Q: A tryptophan sits on a helix of the target, among lysines, tyrosines, a leucine and a proline. The protein is a DUF6036 domain-containing protein from Candidatus Staskawiczbacteria.

Target sequence: MEPAELLAKIVEILEDLKIPYAITGGFAISVWGNPRSTNDIDIIVEMAEKNIKPLIKKMTAVKKSIYADEDMVRDATERKGEFNFIDPDMGVKVDFFVLANNPYNKLKIKRAILRDVSGVTKAYFVSPEDLILSKLLWGKESNSWKQREDVKTVLQNSKIKLDYKYIKNWAEKQGTLEILEDLLKNKN

Starting minibinder: NESDMTDAEEFQFLLEMIIDGLKDKIANGEGTPEVIALLDSLENNPEDYTLDDMIDLMVEVYQ

A model of the two together, with the target as the first chain:
Amino acid sequence: MEPAELLAKIVEILEDLKIPYAITGGFAISVWGNPRSTNDIDIIVEMAEKNIKPLIKKMTAVKKSIYADEDMVRDATERKGEFNFIDPDMGVKVDFFVLANNPYNKLKIKRAILRDVSGVTKAYFVSPEDLILSKLLWGKESNSWKQREDVKTVLQNSKIKLDYKYIKNWAEKQGTLEILEDLLKNKN
Amino acid sequence: NESDMTDAEEFQFLLEMIIDGLKDKIANGEGTPEVIALLDSLENNPEDYTLDDMIDLMVEVYQ
Repeated sequence: MEPAELLAKIVEILEDLKIPYAITGGFAISVWGNPRSTNDIDIIVEMAEKNIKPLIKKMTAVKKSIYADEDMVRDATERKGEFNFIDPDMGVKVDFFVLANNPYNKLKIKRAILRDVSGVTKAYFVSPEDLILSKLLWGKESNSWKQREDVKTVLQNSKIKLDYKYIKNWAEKQGTLEILEDLLKNKN
Repeated sequence: NESDMTDAEEFQFLLEMIIDGLKDKIANGEGTPEVIALLDSLENNPEDYTLDDMIDLMVEVYQ
């Protein structure tokens, strides 16, 4: 099973359970920036207690080797943290980032864009603006050159129109505007 | 940090962004009667709107 096929099954599960979601991380970089190989599947979600057991049941039914820890899923749902499903046979990790209930996180979900995944499925992806913003936040915390390179590839993609006023206003509120402006000076 | 703001502070931040976005549309020749009427309503009657309205308007104004 290829990662895009696993992603398609995950999206079907999330939509069946009516869990609001958007794909982020490497798959989103492949859509909005430069395509790159990734085995990790990264998804932002709005989780509720009622979703925990059904999600685990459906995810572990996709493939026998897929593992989840229900206590970790419950803790992440309560604390608005992260949980994962791991398939050691594929060498794949599916990371779920549980969104805190605030206006910006609601906006990210509402702004998600339906895009084709390698002809296998259609799925909601974080907007390119919100992908930039999340990478800036993560890069600020980790000082990672990889996160900054990912942002550059999205900024340099001439095939997409970016709303720079939106990006700059949220970057200022989130404390990442200086990093963004440095990247904008050097995108060419 | 997203978690540090009150609902009133979140509302005000979103309101200011929406107003600025509408003014930019007008300045760029995209000032339809609907855009102009919305700007007027937001500037003069912000109390008629909820935080959920602000989120929906952010989607409309900023795509």

How do they meet?

A: Mainly through the binder's first and third helices. Every structure and effect here is a prediction, with no binding measurement behind it. Residues numbered above 100, like that tryptophan, Trp170, are the target's; the rest are the binder's.

Q: The first trial changes glutamate 2 to proline and leucine 14 to methionine. Glu2, in the opening loop, grazes Asn102; Leu14, in the first helix, rests on Trp170.

A: Predicted binding is improved, and this becomes the parent sequence. Pro2 meets Gln174, Met14 spans Pro103 and Trp170, and Met58 also reaches Trp170, though Asp52 loses its salt bridge to Lys106. Flexible methionine may fill this nonpolar patch better, but either replacement could be responsible.

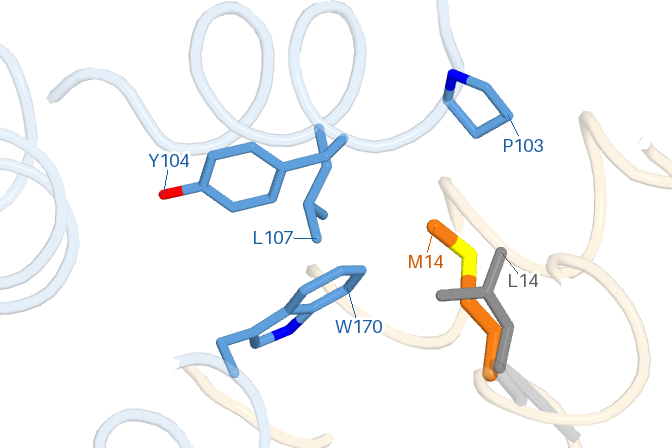
Leucine 14 to methionine beside Pro103 and Trp170, with the old side chain gray, the new one orange and target residues blue. Each close-up shows one of several predicted models, with close polar atoms joined by dashes; the description keeps to bonds found in a majority of the models.

Q: What about methionine 5 to lysine and valine 59 to leucine? Met5, in the loop, lies against Lys173, and Val59, in the third helix, against Lys110.

A: The pair is predicted to bind worse. Leu59 adds Leu107 and Arg111, but Lys5 finds no lasting partner, perhaps repelled by Lys173.

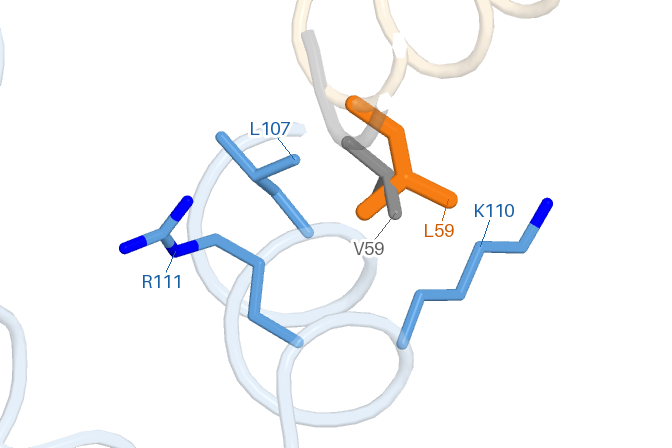
Valine 59 to leucine near Leu107, Lys110 and Arg111.

Q: In the third helix, Leu51 touches Pro103, while Ile55 covers Pro103, Lys106, Leu107 and Lys110. How do leucine 51 to phenylalanine and isoleucine 55 to glutamine fare?

A: Predicted binding is greatly reduced, with no reliable placement of the binder. The ring may crowd Pro103, or polar glutamine may suit the greasy surface poorly.

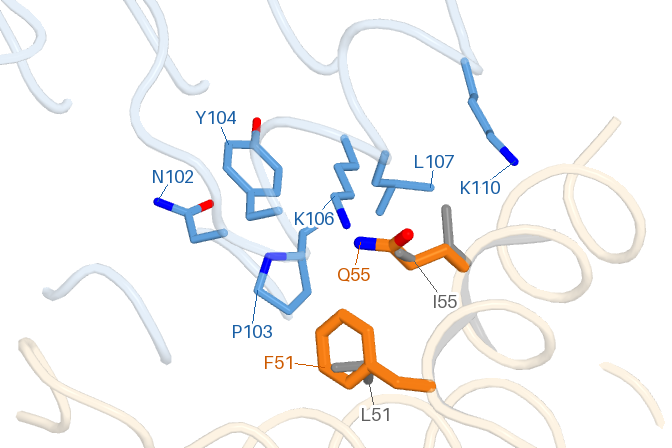
Leucine 51 to phenylalanine and isoleucine 55 to glutamine, overlaid on the parent's pose near Pro103 and Leu107.

Q: And methionine 14 to serine with isoleucine 55 to serine? Both parent residues touch Pro103, and Met14 also meets Trp170.

A: This is predicted to bind much worse. The binder shifts, Ser14 keeps only Pro103, and Ser55 only Pro103 and Lys106. Serines are probably too small and polar to cover Trp170 and Leu107.

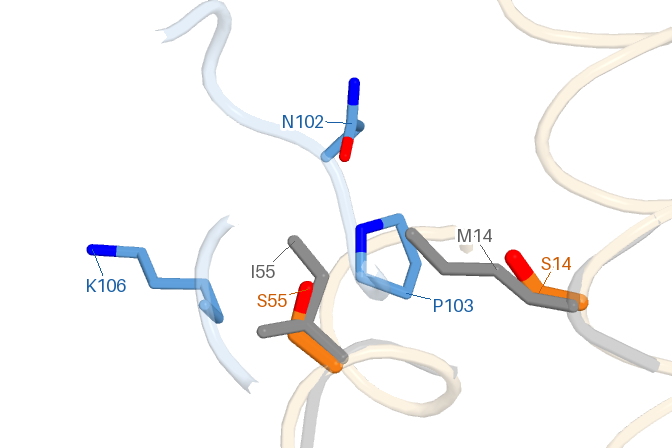
Methionine 14 and isoleucine 55 to serine near Pro103 and Lys106, with the parent overlaid on the variant's pose.

Q: Next come glutamate 10 to valine and methionine 14 to leucine. Glu10, in the first helix, leans on Pro103; Met14 touches both Pro103 and Trp170.

A: Predicted binding is reduced. Val10 keeps Pro103, but Leu14 reaches only Trp170, and Met58 loses that ring. This fits a preference for methionine at 14, though valine may contribute.

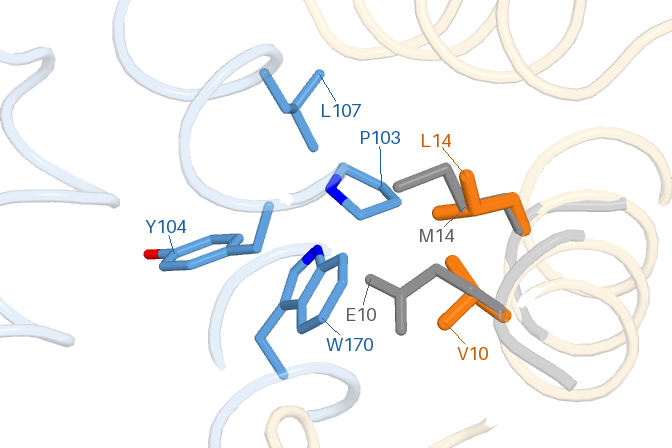
Glutamate 10 to valine and methionine 14 to leucine beside Pro103 and Trp170.

Q: Pro2 contacts Gln174, and Phe13, in the first helix, lies across Asn169, Trp170 and Lys173. What follows from proline 2 to arginine and phenylalanine 13 to leucine?

A: A large reduction in predicted binding. Arg2 holds no stable contact and Leu13 loses Asn169. Leucine offers less surface than the ring, and arginine may be unwelcome near Lys173.

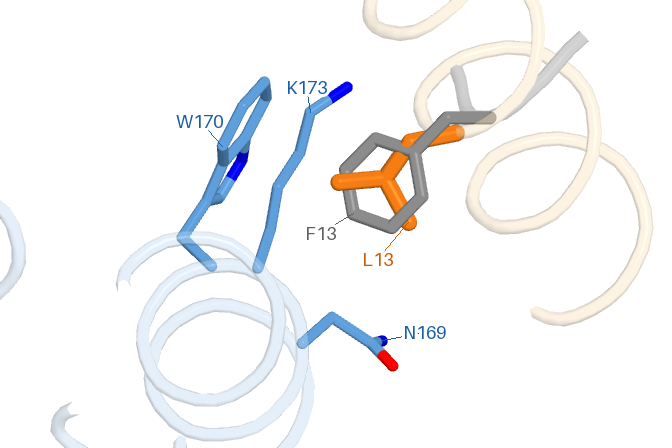
Phenylalanine 13 to leucine near Asn169, Trp170 and Lys173.

Q: How about aspartate 20 to tyrosine and glutamine 63 to tryptophan? Asp20, in the first helix, only brushes Lys165, and the terminal Gln63 brushes Arg111.

A: The variant is predicted to bind far worse and has no dependable pose. Such light contacts do not explain it, though losing negative charge near Lys165 could matter.

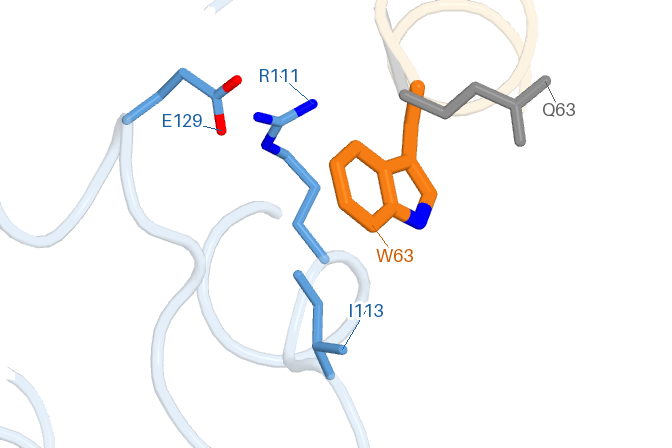
Glutamine 63 to tryptophan near Arg111, Ile113 and Glu129.

Q: Another trial pairs methionine 14 to leucine with methionine 58 to phenylalanine. Met14 touches Pro103 and Trp170; Met58, in the third helix, sits among Leu107, Tyr166 and Trp170.

A: Predicted binding is sharply reduced, and the pose is uncertain. Leu14 allows a pose in other designs, so suspicion falls on a rigid ring crowding position 58.

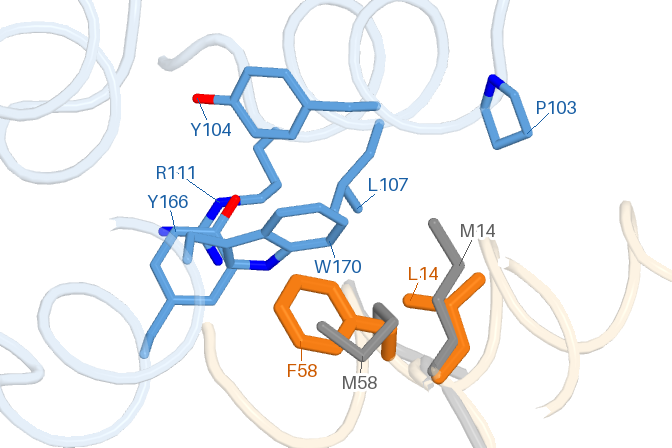
Methionine 14 to leucine and methionine 58 to phenylalanine, overlaid on the parent's pose around Leu107, Tyr166 and Trp170.

Q: Asp56, in the third helix, forms a salt bridge with Lys110, and Gln63 skims Arg111. What of aspartate 56 to glutamate and glutamine 63 to leucine?

A: They are predicted to bind much worse, with no trustworthy pose. Glutamate keeps the charge, so the cause is unclear; its extra length or a nonpolar terminus might interfere.

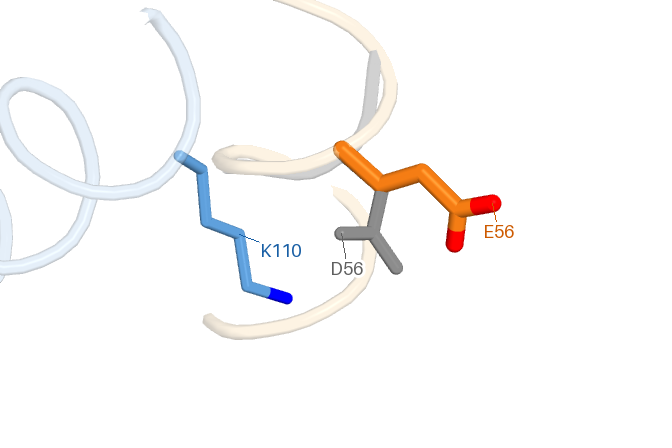
Aspartate 56 to glutamate, overlaid on the parent's pose beside Lys110.

Q: Consider leucine 51 to isoleucine and methionine 58 to histidine. Leu51 touches Pro103, and Met58 touches Leu107, Tyr166 and Trp170.

A: Predicted binding is reduced. Both keep their partners and His58 adds a hydrogen bond to Trp170, while Val59 loses Lys110. That bond may not repay burying a polar ring.

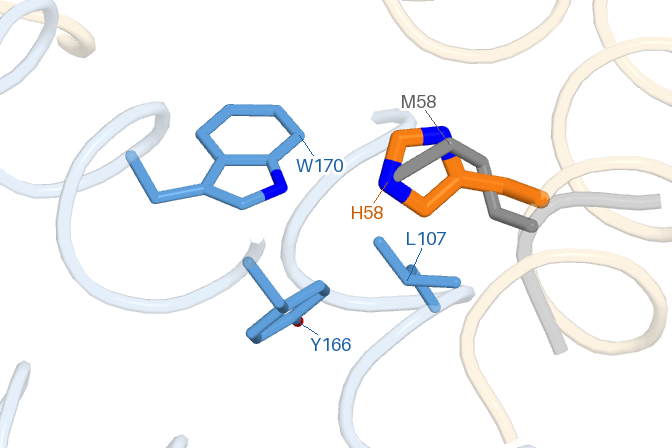
Methionine 58 to histidine among Leu107, Tyr166 and Trp170.

Q: And aspartate 24 to glutamine with isoleucine 55 to valine? Asp24, in the first helix, makes a salt bridge with Lys165; Ile55 spans Pro103, Lys106, Leu107 and Lys110.

A: Here predicted binding is greatly reduced. Gln24 only grazes Lys165, while Val55 keeps the same neighbors. The lost charge pair is a plausible cause, although smaller valine may also fit more loosely.

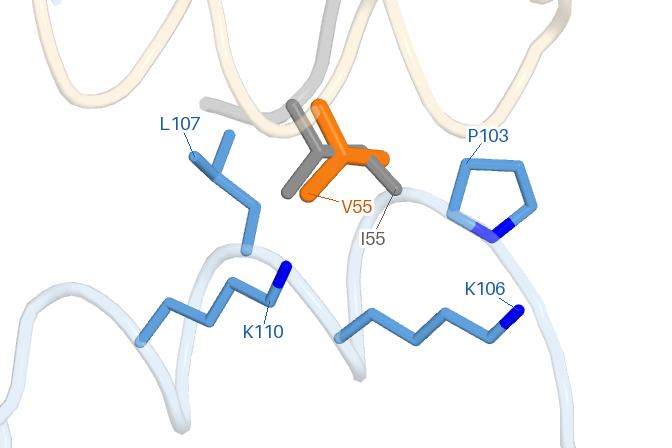
Isoleucine 55 to valine near Pro103, Lys106, Leu107 and Lys110.

Q: What happens with asparagine 1 to serine and phenylalanine 11 to tyrosine? Asn1 lightly meets Leu137 and Glu141; Phe11, in the first helix, has no regular target contact.

A: The design is predicted to bind better and becomes the parent sequence. Ser1 has no steady partner and Tyr11 just brushes Pro103. Pro2 gains Leu137 and Asp7 gains Asn102 and Pro103, while Ile55 loses Pro103 and Met58 loses Trp170. Any benefit seems indirect.

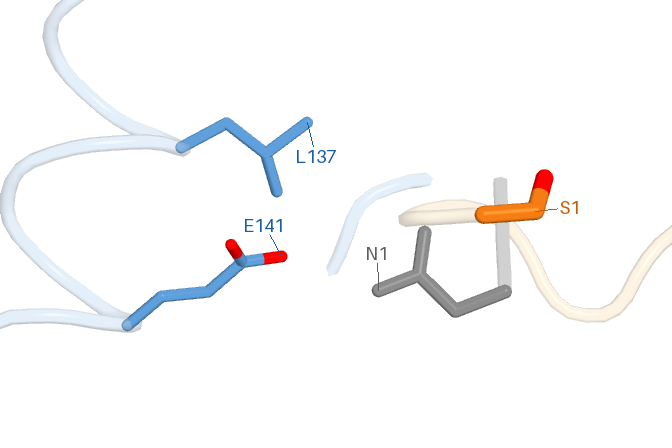
Asparagine 1 to serine near Leu137 and Glu141.

Q: Glu10 now touches Pro103 and hydrogen-bonds to the Tyr104 backbone, and Gly21, in the first helix, grazes Lys165. How do glutamate 10 to methionine and glycine 21 to alanine do?

A: Predicted binding is improved, and both join the parent sequence. Met10 bridges Pro103 and Trp170, Pro2 gains Tyr104 and Trp170, and Ser1 forms a backbone-to-backbone hydrogen bond with Lys173. A long nonpolar chain probably suits this patch, while Ala21, without a steady target contact, may stabilize its helix.

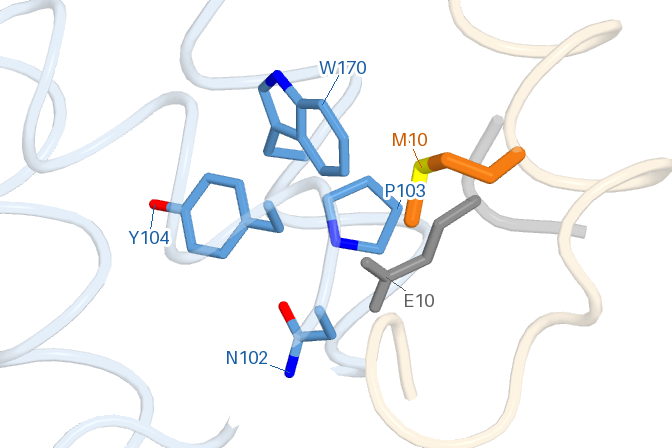
Glutamate 10 to methionine beside Pro103, Tyr104 and Trp170.

Q: What about phenylalanine 13 to tryptophan and leucine 51 to tyrosine? Phe13 covers Asn169, Trp170 and Lys173, and Leu51 rests on Pro103.

A: Together they are predicted to bind far worse. Trp13 misses Asn169, Tyr51 leaves Pro103, and Ser1 and Pro2 release Lys173. The larger rings may not fit.

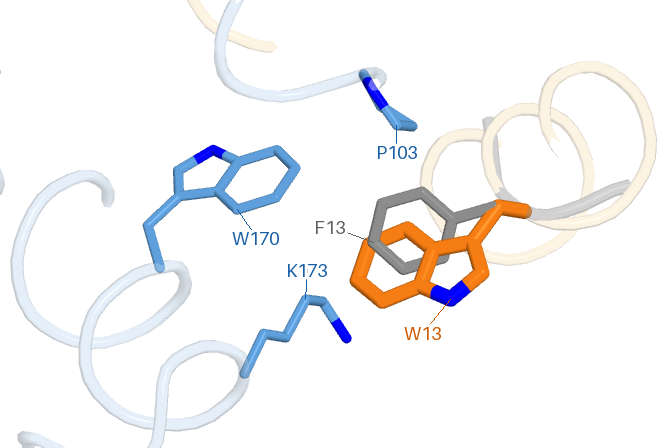
Phenylalanine 13 to tryptophan near Trp170 and Lys173, with the parent overlaid on the variant's pose.

Q: Take methionine 10 to leucine and methionine 17 to arginine. Met10 contacts Pro103 and Trp170; Met17, also in the first helix, contacts Tyr166, Asn169 and Trp170.

A: Predicted binding is severely reduced, and no convincing pose emerges. Arginine would likely bury a charge against aromatic rings flanked by lysines, and leucine may lack methionine's reach.

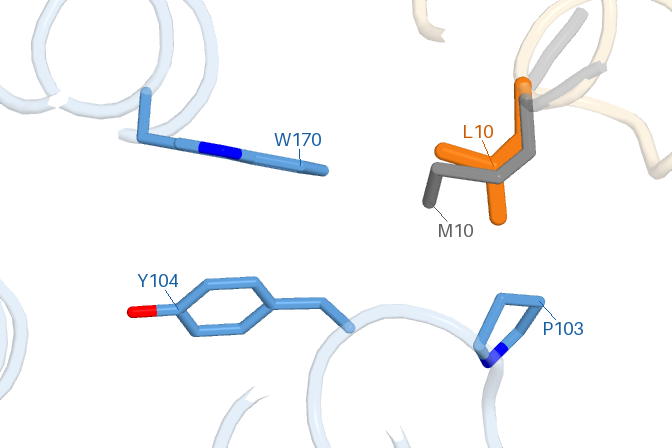
Methionine 10 to leucine, overlaid on the parent's pose near Pro103 and Trp170.

Q: And methionine 17 to serine with valine 59 to tyrosine? Met17 lies on Tyr166, Asn169 and Trp170, and Val59 on Lys110.

A: That variant is predicted to bind much worse. Ser17 hydrogen-bonds to Asn169 but leaves both rings, Tyr59 adds Arg111, and Ser1 and Pro2 lose Lys173. The additions probably cannot replace the lost nonpolar cover.

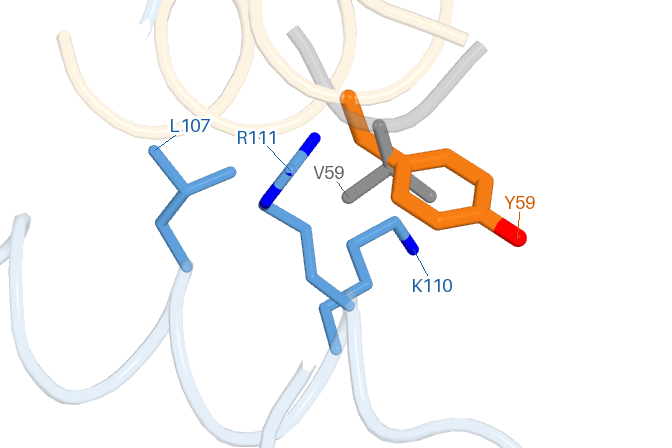
Valine 59 to tyrosine near Leu107, Lys110 and Arg111.

Q: Which design is best overall?

A: The one carrying Ser1, Pro2, Met10, Tyr11, Met14 and Ala21. It is predicted to bind far better than the start, with a confidently modelled interface.

Final sequence: SPSDMTDAEMYQFMLEMIIDALKDKIANGEGTPEVIALLDSLENNPEDYTLDDMIDLMVEVYQ

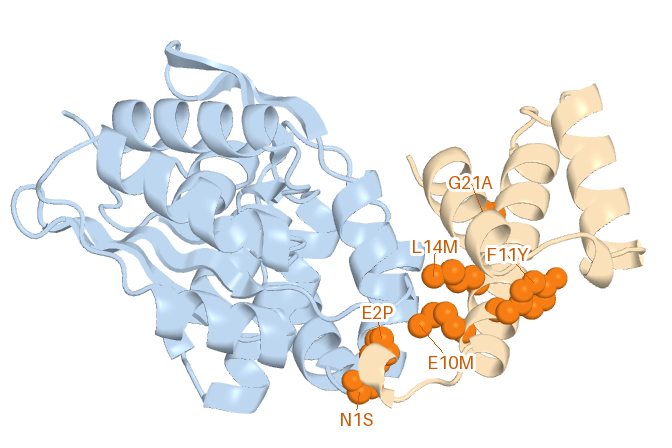
The final complex, target pale blue and binder pale orange, with side chains that differ from the start as orange spheres.

Q: What does this target want from a binder?

A: The predictions favor flexible nonpolar side chains around Trp170: methionines at 10 and 14 toward Pro103, and at 17 and 58 toward Tyr166. Phe13 and Pro2 complete that cover, while Leu51, Ile55 and Val59 line the stretch from Pro103 to Lys110. At the edges, Asp24 and Asp56 pair with Lys165 and Lys110, and Tyr62 hydrogen-bonds to Arg111 through backbone.

Since replacements come in pairs, individual preferences remain inferences. The predictions argue against polar residues at 14, 17, 55 and 58, bigger rings at 13, 51 and 58, and added positive charge near the target's lysines.